# Side-chain replacements in a nanobody designed against a STAS domain-containing protein

The target is a STAS domain-containing protein from unclassified Bacteroidota.

Target sequence: MSRTKTITYKGEDIFYMDFSNAKDRQEVSDVMKDSIAYIRNQPLGSVMALTNMENIFFNMDIKDDFQHFIKDNKPYIKTSSLFGLSGLARILFNGLMKITGRDIRSYETMIDAQEFLLKRN

Starting nanobody, numbered sequentially along the chain: QVKLQESGGGLVQPGESLTLSCAVSVRLSKDYRMGWYRQAPGKQREMVASINSKGLTYYLDSVKGRFTVSRDNTKNTVKLQMNSLKPEDTAIYYCNAGGVRGGRRYQYWGQGTQVTVSS

Here is the predicted structure of the unmutated complex.
Amino acid sequence: MSRTKTITYKGEDIFYMDFSNAKDRQEVSDVMKDSIAYIRNQPLGSVMALTNMENIFFNMDIKDDFQHFIKDNKPYIKTSSLFGLSGLARILFNGLMKITGRDIRSYETMIDAQEFLLKRN
Amino acid sequence: QVKLQESGGGLVQPGESLTLSCAVSVRLSKDYRMGWYRQAPGKQREMVASINSKGLTYYLDSVKGRFTVSRDNTKNTVKLQMNSLKPEDTAIYYCNAGGVRGGRRYQYWGQGTQVTVSS
């Protein structure tokens, strides 16, 4: 099953990125490559992104990969949220938000993360 | 007002090909993406292919290498060439156009055209 896809939630198209249970840097990188193909194809400021981070293997190399990924995608993203980060990984990810200037909100459940994406400015 | 009209759906055998076409009633902004979604019974709608104003394409993994999206701005049409069709490609296929205007997302949808692949 593909780790990236569009899903429909309450009438809105959401781009879903599934990094869950990724066991090494290569698996993380593969999901990132597929995600870039979608995201960079979309109009600037148009993507509503949902990221599953449950049980992801996380180290400094992967943190650096996420830093570049998050920064480079920023022009295409309208809103973004994630779910499933552990306590330590959540702390590291919050640091990434400050470095990259992104406001990706973290939630415990997929439903809560989806509900955030539907919030309008 | 933007209108999208699909054509080209039908019933085919596995391995055969179909070409879907979508006519667009008005010229859209430069940042406008055109694409094709599909929805099978009981499934969520999913994007299968898109092409942006610069000609860059995206394909869902399961159709990559079999489907080709193309855009003719002179005729205001978008096409989806579907080769090597499989039963799992059976769905209603929707033409879609999307963009951002004034910070707000907008999308336009066609009425859908049925594609059925059976043995």

All structures and effects described here are computed predictions, and none has been checked by experiment.

## 1. R105->K

In the starting design, the initial reference, R105 of CDR3 forms a salt bridge with target E12, hydrogen-bonds to the target's S46 backbone and packs against its S46, M48 and K78. With R105->K, predicted binding is essentially unchanged. Lysine only grazes target D13 and S46, so retaining the positive charge may matter more than retaining arginine's contacts. The reference stands.

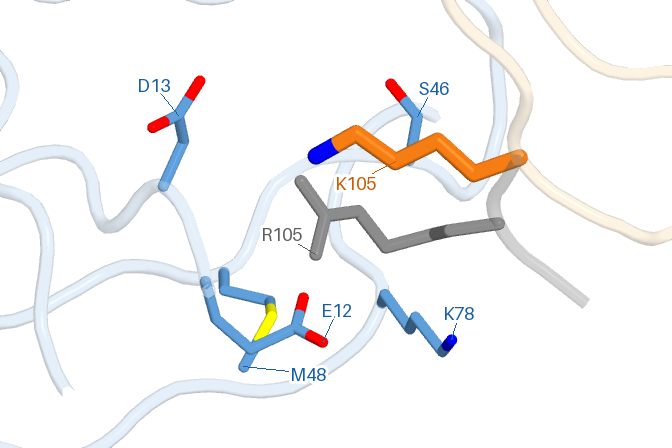
R105->K beside target E12, D13, S46, M48 and K78, with the old side chain gray, the new one orange and target residues blue. Each close-up shows one of several predicted models, with close polar atoms joined by dashes; the text counts only contacts that most of the models share.

## 2. N52->F

N52, in CDR2, hydrogen-bonds to the backbone of target N41. N52->F is predicted to be very harmful and is discarded. No reliable binding arrangement emerges, perhaps because a large, wholly nonpolar ring suits this backbone site poorly.

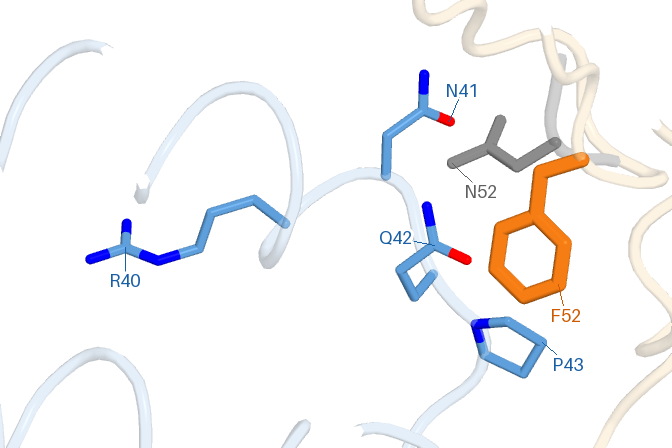
N52->F near target N41, Q42 and P43.

## 3. Y58->E

The CDR2 residue Y58 lies against the target's helical residues A37, Y38 and N41. Predicted affinity falls sharply with Y58->E, which is dropped. The binder's placement becomes uncertain, plausibly because a charged carboxylate cannot replace the ring's nonpolar packing.

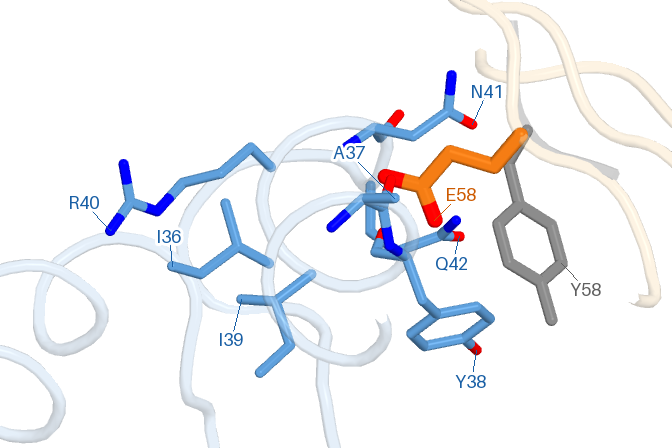
Y58->E overlaid on the reference pose, near target A37, Y38 and N41.

## 4. R33->E

R33->E reverses the charge of a CDR1 residue that hydrogen-bonds to target Q42 and rests on target P43. The predicted effect is strongly negative, so arginine stays. The complex cannot be modelled with confidence; glutamate probably lacks the reach and hydrogen-bond donors that serve this loop.

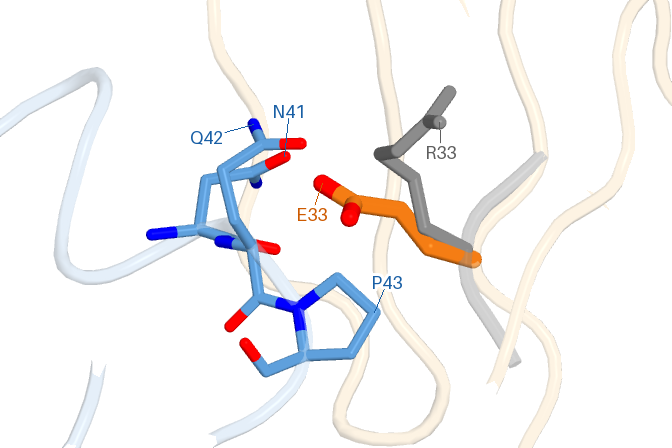
R33->E overlaid on the reference pose, near target N41, Q42 and P43.

## 5. S50->L

S50 of CDR2 makes a hydrogen bond to target N41. With S50->L, predicted binding is greatly reduced, and serine is retained. No dependable pose is found. Leucine cannot form the bond, and its bulk may crowd the target helix.

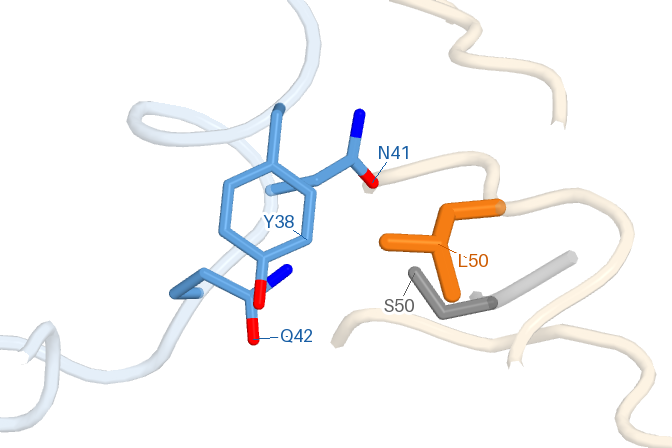
S50->L near target Y38, N41 and Q42.

## 6. Y58->Q

Y58->Q puts a neutral amide in place of the ring that covers target A37, Y38 and N41. Predicted affinity decreases steeply, and the replacement is rejected. As with glutamate, the docking is unresolved, suggesting that lost hydrophobic surface matters more than charge.

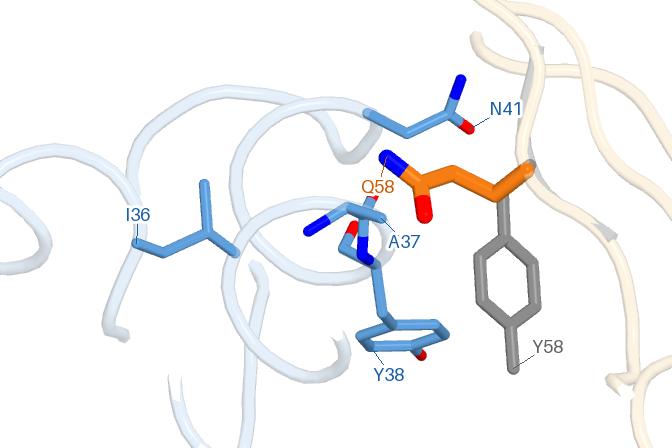
Y58->Q overlaid on the reference pose, near target A37, Y38 and N41.

## 7. N52->H

N52->H revisits the asparagine bonded to the target's N41 backbone. The replacement is predicted to be harmless, though without a gain it is not adopted. Histidine gives up the bond and packs on target Q42 and P43, while binder R105 gains a hydrogen bond to target N121. The original bond thus appears dispensable, and histidine may fit where phenylalanine does not because it is smaller and polar.

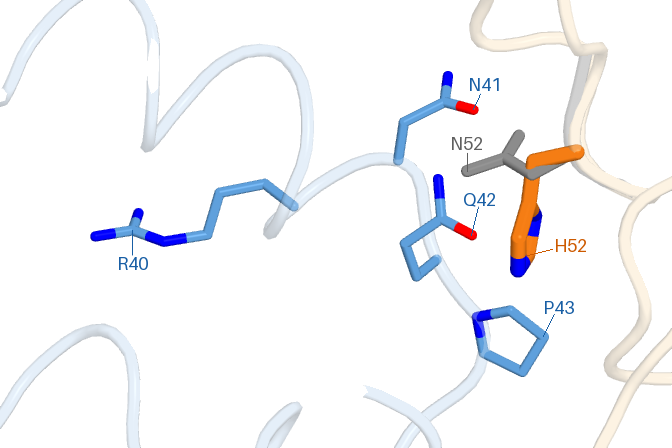
N52->H near target N41, Q42 and P43.

## 8. R105->D

R105->D places an acid where arginine pairs with target E12 and lies along target S46, M48 and K78. Predicted binding is reduced, so the reference is kept. Aspartate forms a salt bridge with target K78 but loses the other contacts. Since lysine is tolerated, a long, positive side chain probably better suits the target's acidic E12 and D13.

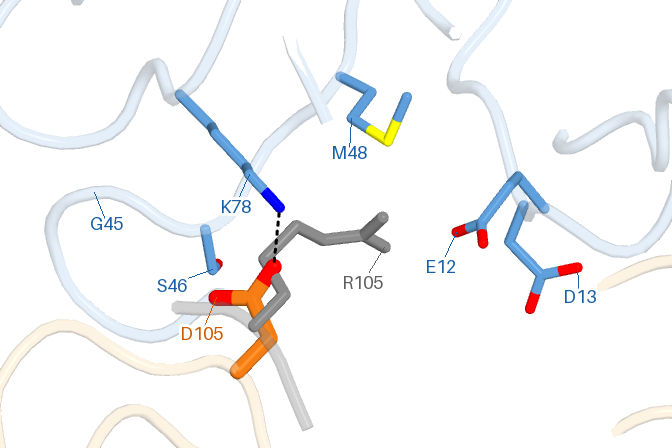
R105->D near target E12, D13, S46, M48 and K78.

## 9. D31->I + L56->F + Y58->M + G99->E

Binder D31 (CDR1) and G99 (CDR3) only brush target P43. In CDR2, the L56 backbone hydrogen-bonds to target N41, and Y58 packs on the helix. Replacing all four is predicted to be very harmful, and none is kept. Without a trustworthy pose, the loss cannot be traced to any one replacement.

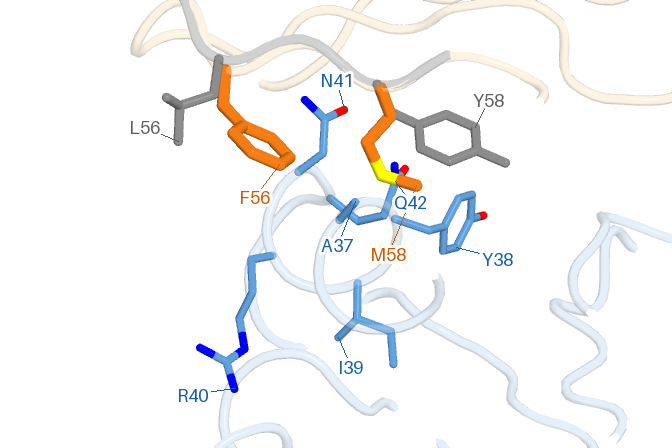
Y58->M + L56->F overlaid on the reference pose, near target A37, Y38 and N41.

## 10. M34->V

M34, in CDR1, has no lasting contact with the target. With M34->V, predicted affinity increases, and this variant becomes the reference. Valine makes no steady contact either, so the interface does not explain the gain. A β-branched residue might help support the loop from within.

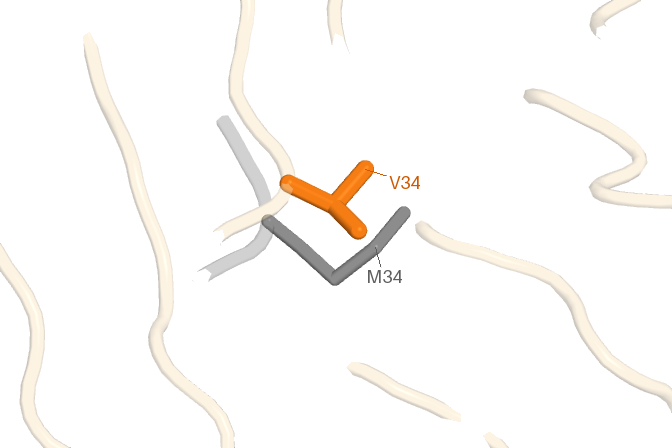
M34->V, with no target residue close enough to be drawn.

## 11. G98->L

G98 of CDR3 scarcely reaches target P43. Predicted binding is improved by G98->L, which joins V34 in the new reference. Leucine packs against P43, and the benefit probably comes from giving the proline ring a nonpolar partner where glycine offers no side chain.

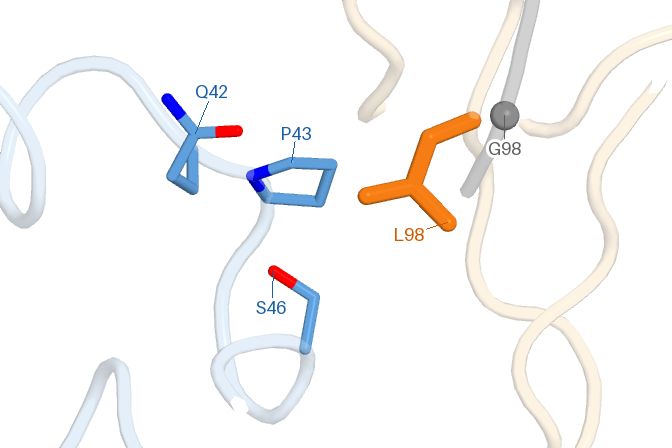
G98->L near target Q42, P43 and S46.

## 12. D31->Y + R33->Y + L98->W + R105->D

In this reference, binder D31, R33 and L98 all pack on target P43, and D31 also hydrogen-bonds to the target's L44 backbone. Binder R105 retains its bridge to target E12. The combined predicted effect is strongly negative, and the set is discarded. The binding mode is undefined. Three large rings may overcrowd P43, and R105->D is already unfavorable alone in the starting design.

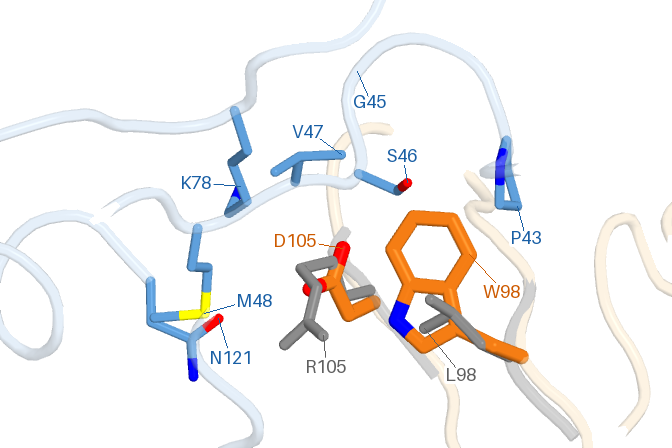
R105->D + L98->W overlaid on the reference pose, near target P43, S46, M48 and K78.

## 13. D31->F + S50->T + T57->N + L98->F

Binder D31 and L98 both contact target P43, while in CDR2, S50 hydrogen-bonds to target N41 and T57 lightly touches it. Predicted affinity falls far below that of the reference, which stands. No convincing complex results. Added bulk around P43 is again a possible cause, although no replacement is isolated.

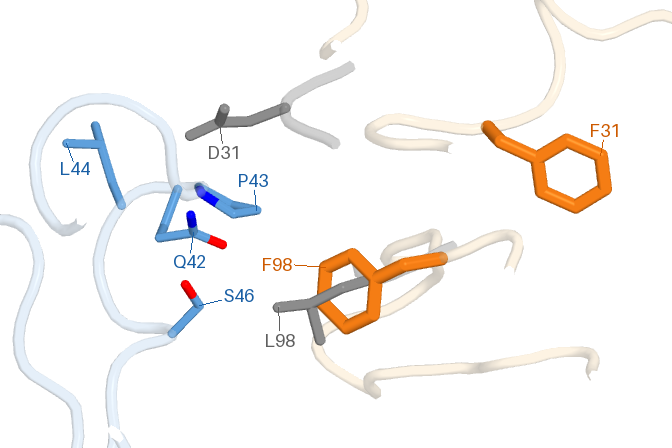
L98->F + D31->F near target Q42, P43, L44 and S46.

## 14. R33->N + S50->Y + L56->H + Y58->M

Binder R33 rests on target P43, and S50, L56 and Y58 all engage target N41. With these four replaced, predicted binding is severely reduced, and the variant is set aside. Its orientation on the target is uncertain. Tyrosine at binder position 50 may crowd the helix, as suspected for leucine, but the other replacements could contribute.

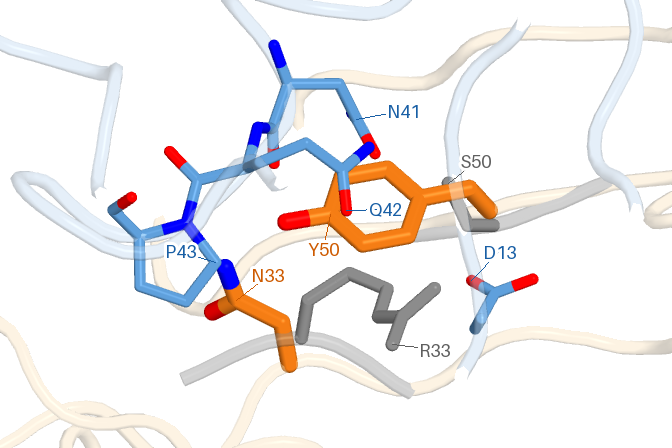
R33->N + S50->Y overlaid on the reference pose, near target D13, N41, Q42 and P43.

## 15. Y58->V

Y58->V substitutes a small hydrophobic residue for the ring spanning target A37, Y38 and N41. Predicted affinity decreases, though less than with glutamate or glutamine, and tyrosine stays. Valine packs on A37 and N41 but misses Y38, while binder R105 gains a hydrogen bond to the target's D13 backbone. Valine seems chemically suitable but too short.

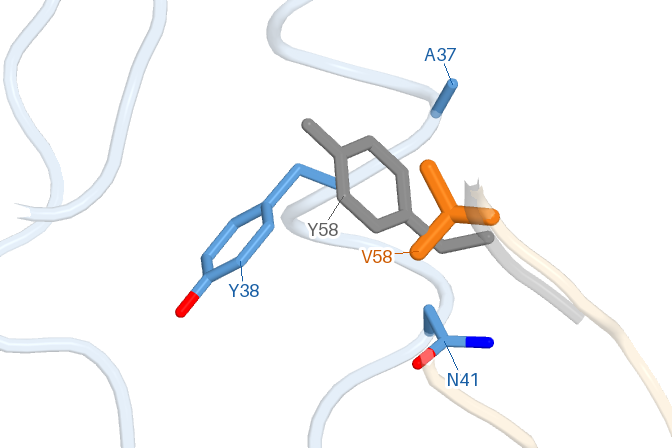
Y58->V near target A37, Y38 and N41.

## 16. S50->G + L56->F + Y58->H + R105->F

Binder S50, L56 and Y58 meet the target helix at N41, and R105 pairs with target E12. Together the replacements are predicted to be highly harmful, and all are rejected. The binder finds no well-defined position, possibly because helix packing and the CDR3 charge are disturbed at once.

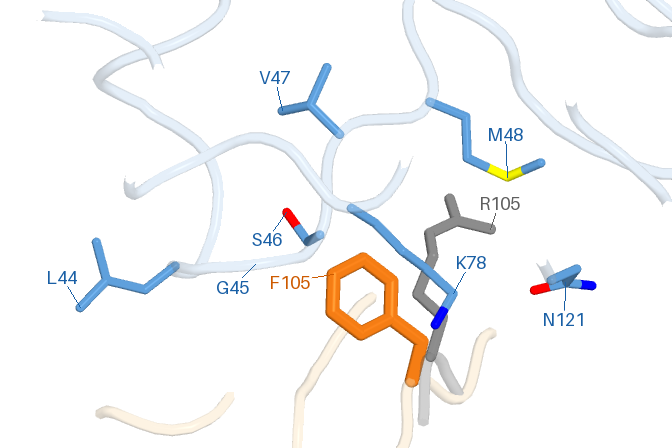
R105->F overlaid on the reference pose, near target S46, M48 and K78.

## 17. L56->S + Y58->L + G99->F + Q107->N

Binder L56 bonds to target N41 through its backbone, and Y58 packs on target A37, Y38 and N41. In CDR3, G99 has no steady contact and Q107 grazes target E12 and D13. Predicted affinity rises, and all four replacements enter the reference.

Binder S56 hydrogen-bonds to target N41, and L58 packs on both N41 and the Y38 that valine misses. Binder F99 only skims target P43, as N107 does target G11, E12 and D13. Elsewhere, binder R33 gains a salt bridge to target D13 and a hydrogen bond to target Y38, and R105 bonds to the D13 backbone. Binder S50 loses its bond to N41, and binder D61 no longer sits near the like-charged target D34. The gain may reflect this wider rearrangement and cannot be credited to one replacement.

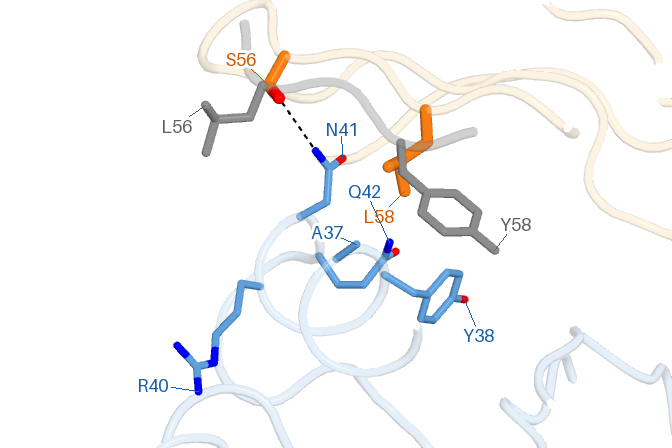
Y58->L + L56->S near target A37, Y38 and N41.

## 18. Y32->K + L98->F + F99->G + R105->H

Binder Y32 (CDR1) and F99 lightly contact target P43. L98 now packs on target S46, and R105 spans the target's E12, D13, S46, M48 and K78. The predicted effect of the set is strongly negative, leaving the reference in place. No credible pose remains. A ring at binder position 98 and loss of a full positive charge at 105 are plausible but unseparated causes.

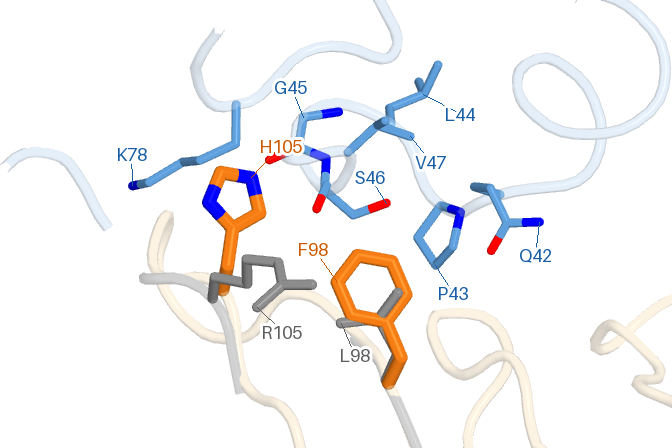
R105->H + L98->F overlaid on the reference pose, near target P43, S46 and K78.

## What the target favors

The best design comes from trial 17 and carries M34->V + L56->S + Y58->L + G98->L + G99->F + Q107->N. Its predicted binding is greatly improved over the start, and its interface is modelled with confidence.

Final sequence: QVKLQESGGGLVQPGESLTLSCAVSVRLSKDYRVGWYRQAPGKQREMVASINSKGSTLYLDSVKGRFTVSRDNTKNTVKLQMNSLKPEDTAIYYCNALFVRGGRRYNYWGQGTQVTVSS

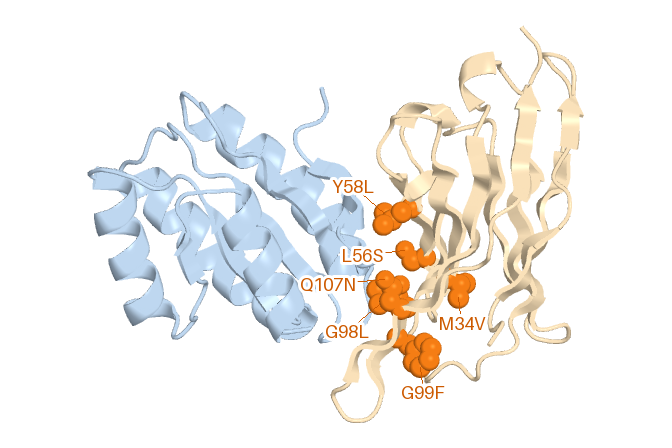
The final complex, with the target pale blue, the binder pale orange and side chains that differ from the start as orange spheres.

On the target helix, the predictions favor a hydrophobic residue at binder position 58 long enough to reach target Y38, such as tyrosine or, in the final context, leucine. Around target N41 they favor compact polar residues: serine at 50 and 56, and asparagine or histidine at 52.

The target's acidic E12 and D13 suit positive partners, namely arginine at binder position 33 and arginine or lysine at 105. Its P43–S46 loop is met by binder D31, L98 and V100. Framework Y37, M47 and W109 contact the target's T6, G11, D13 and Y38, and the binder's G103 backbone bonds to target K78, although none of these binder positions is varied. Valine at 34 is favored without steady contact.

The predictions disfavor acids at binder positions 33 and 105, leucine at 50, phenylalanine at 52, and glutamate, glutamine or valine at 58. Aromatic residues at 31 and 98 also appear unfavorable, though that evidence comes only from combined replacements.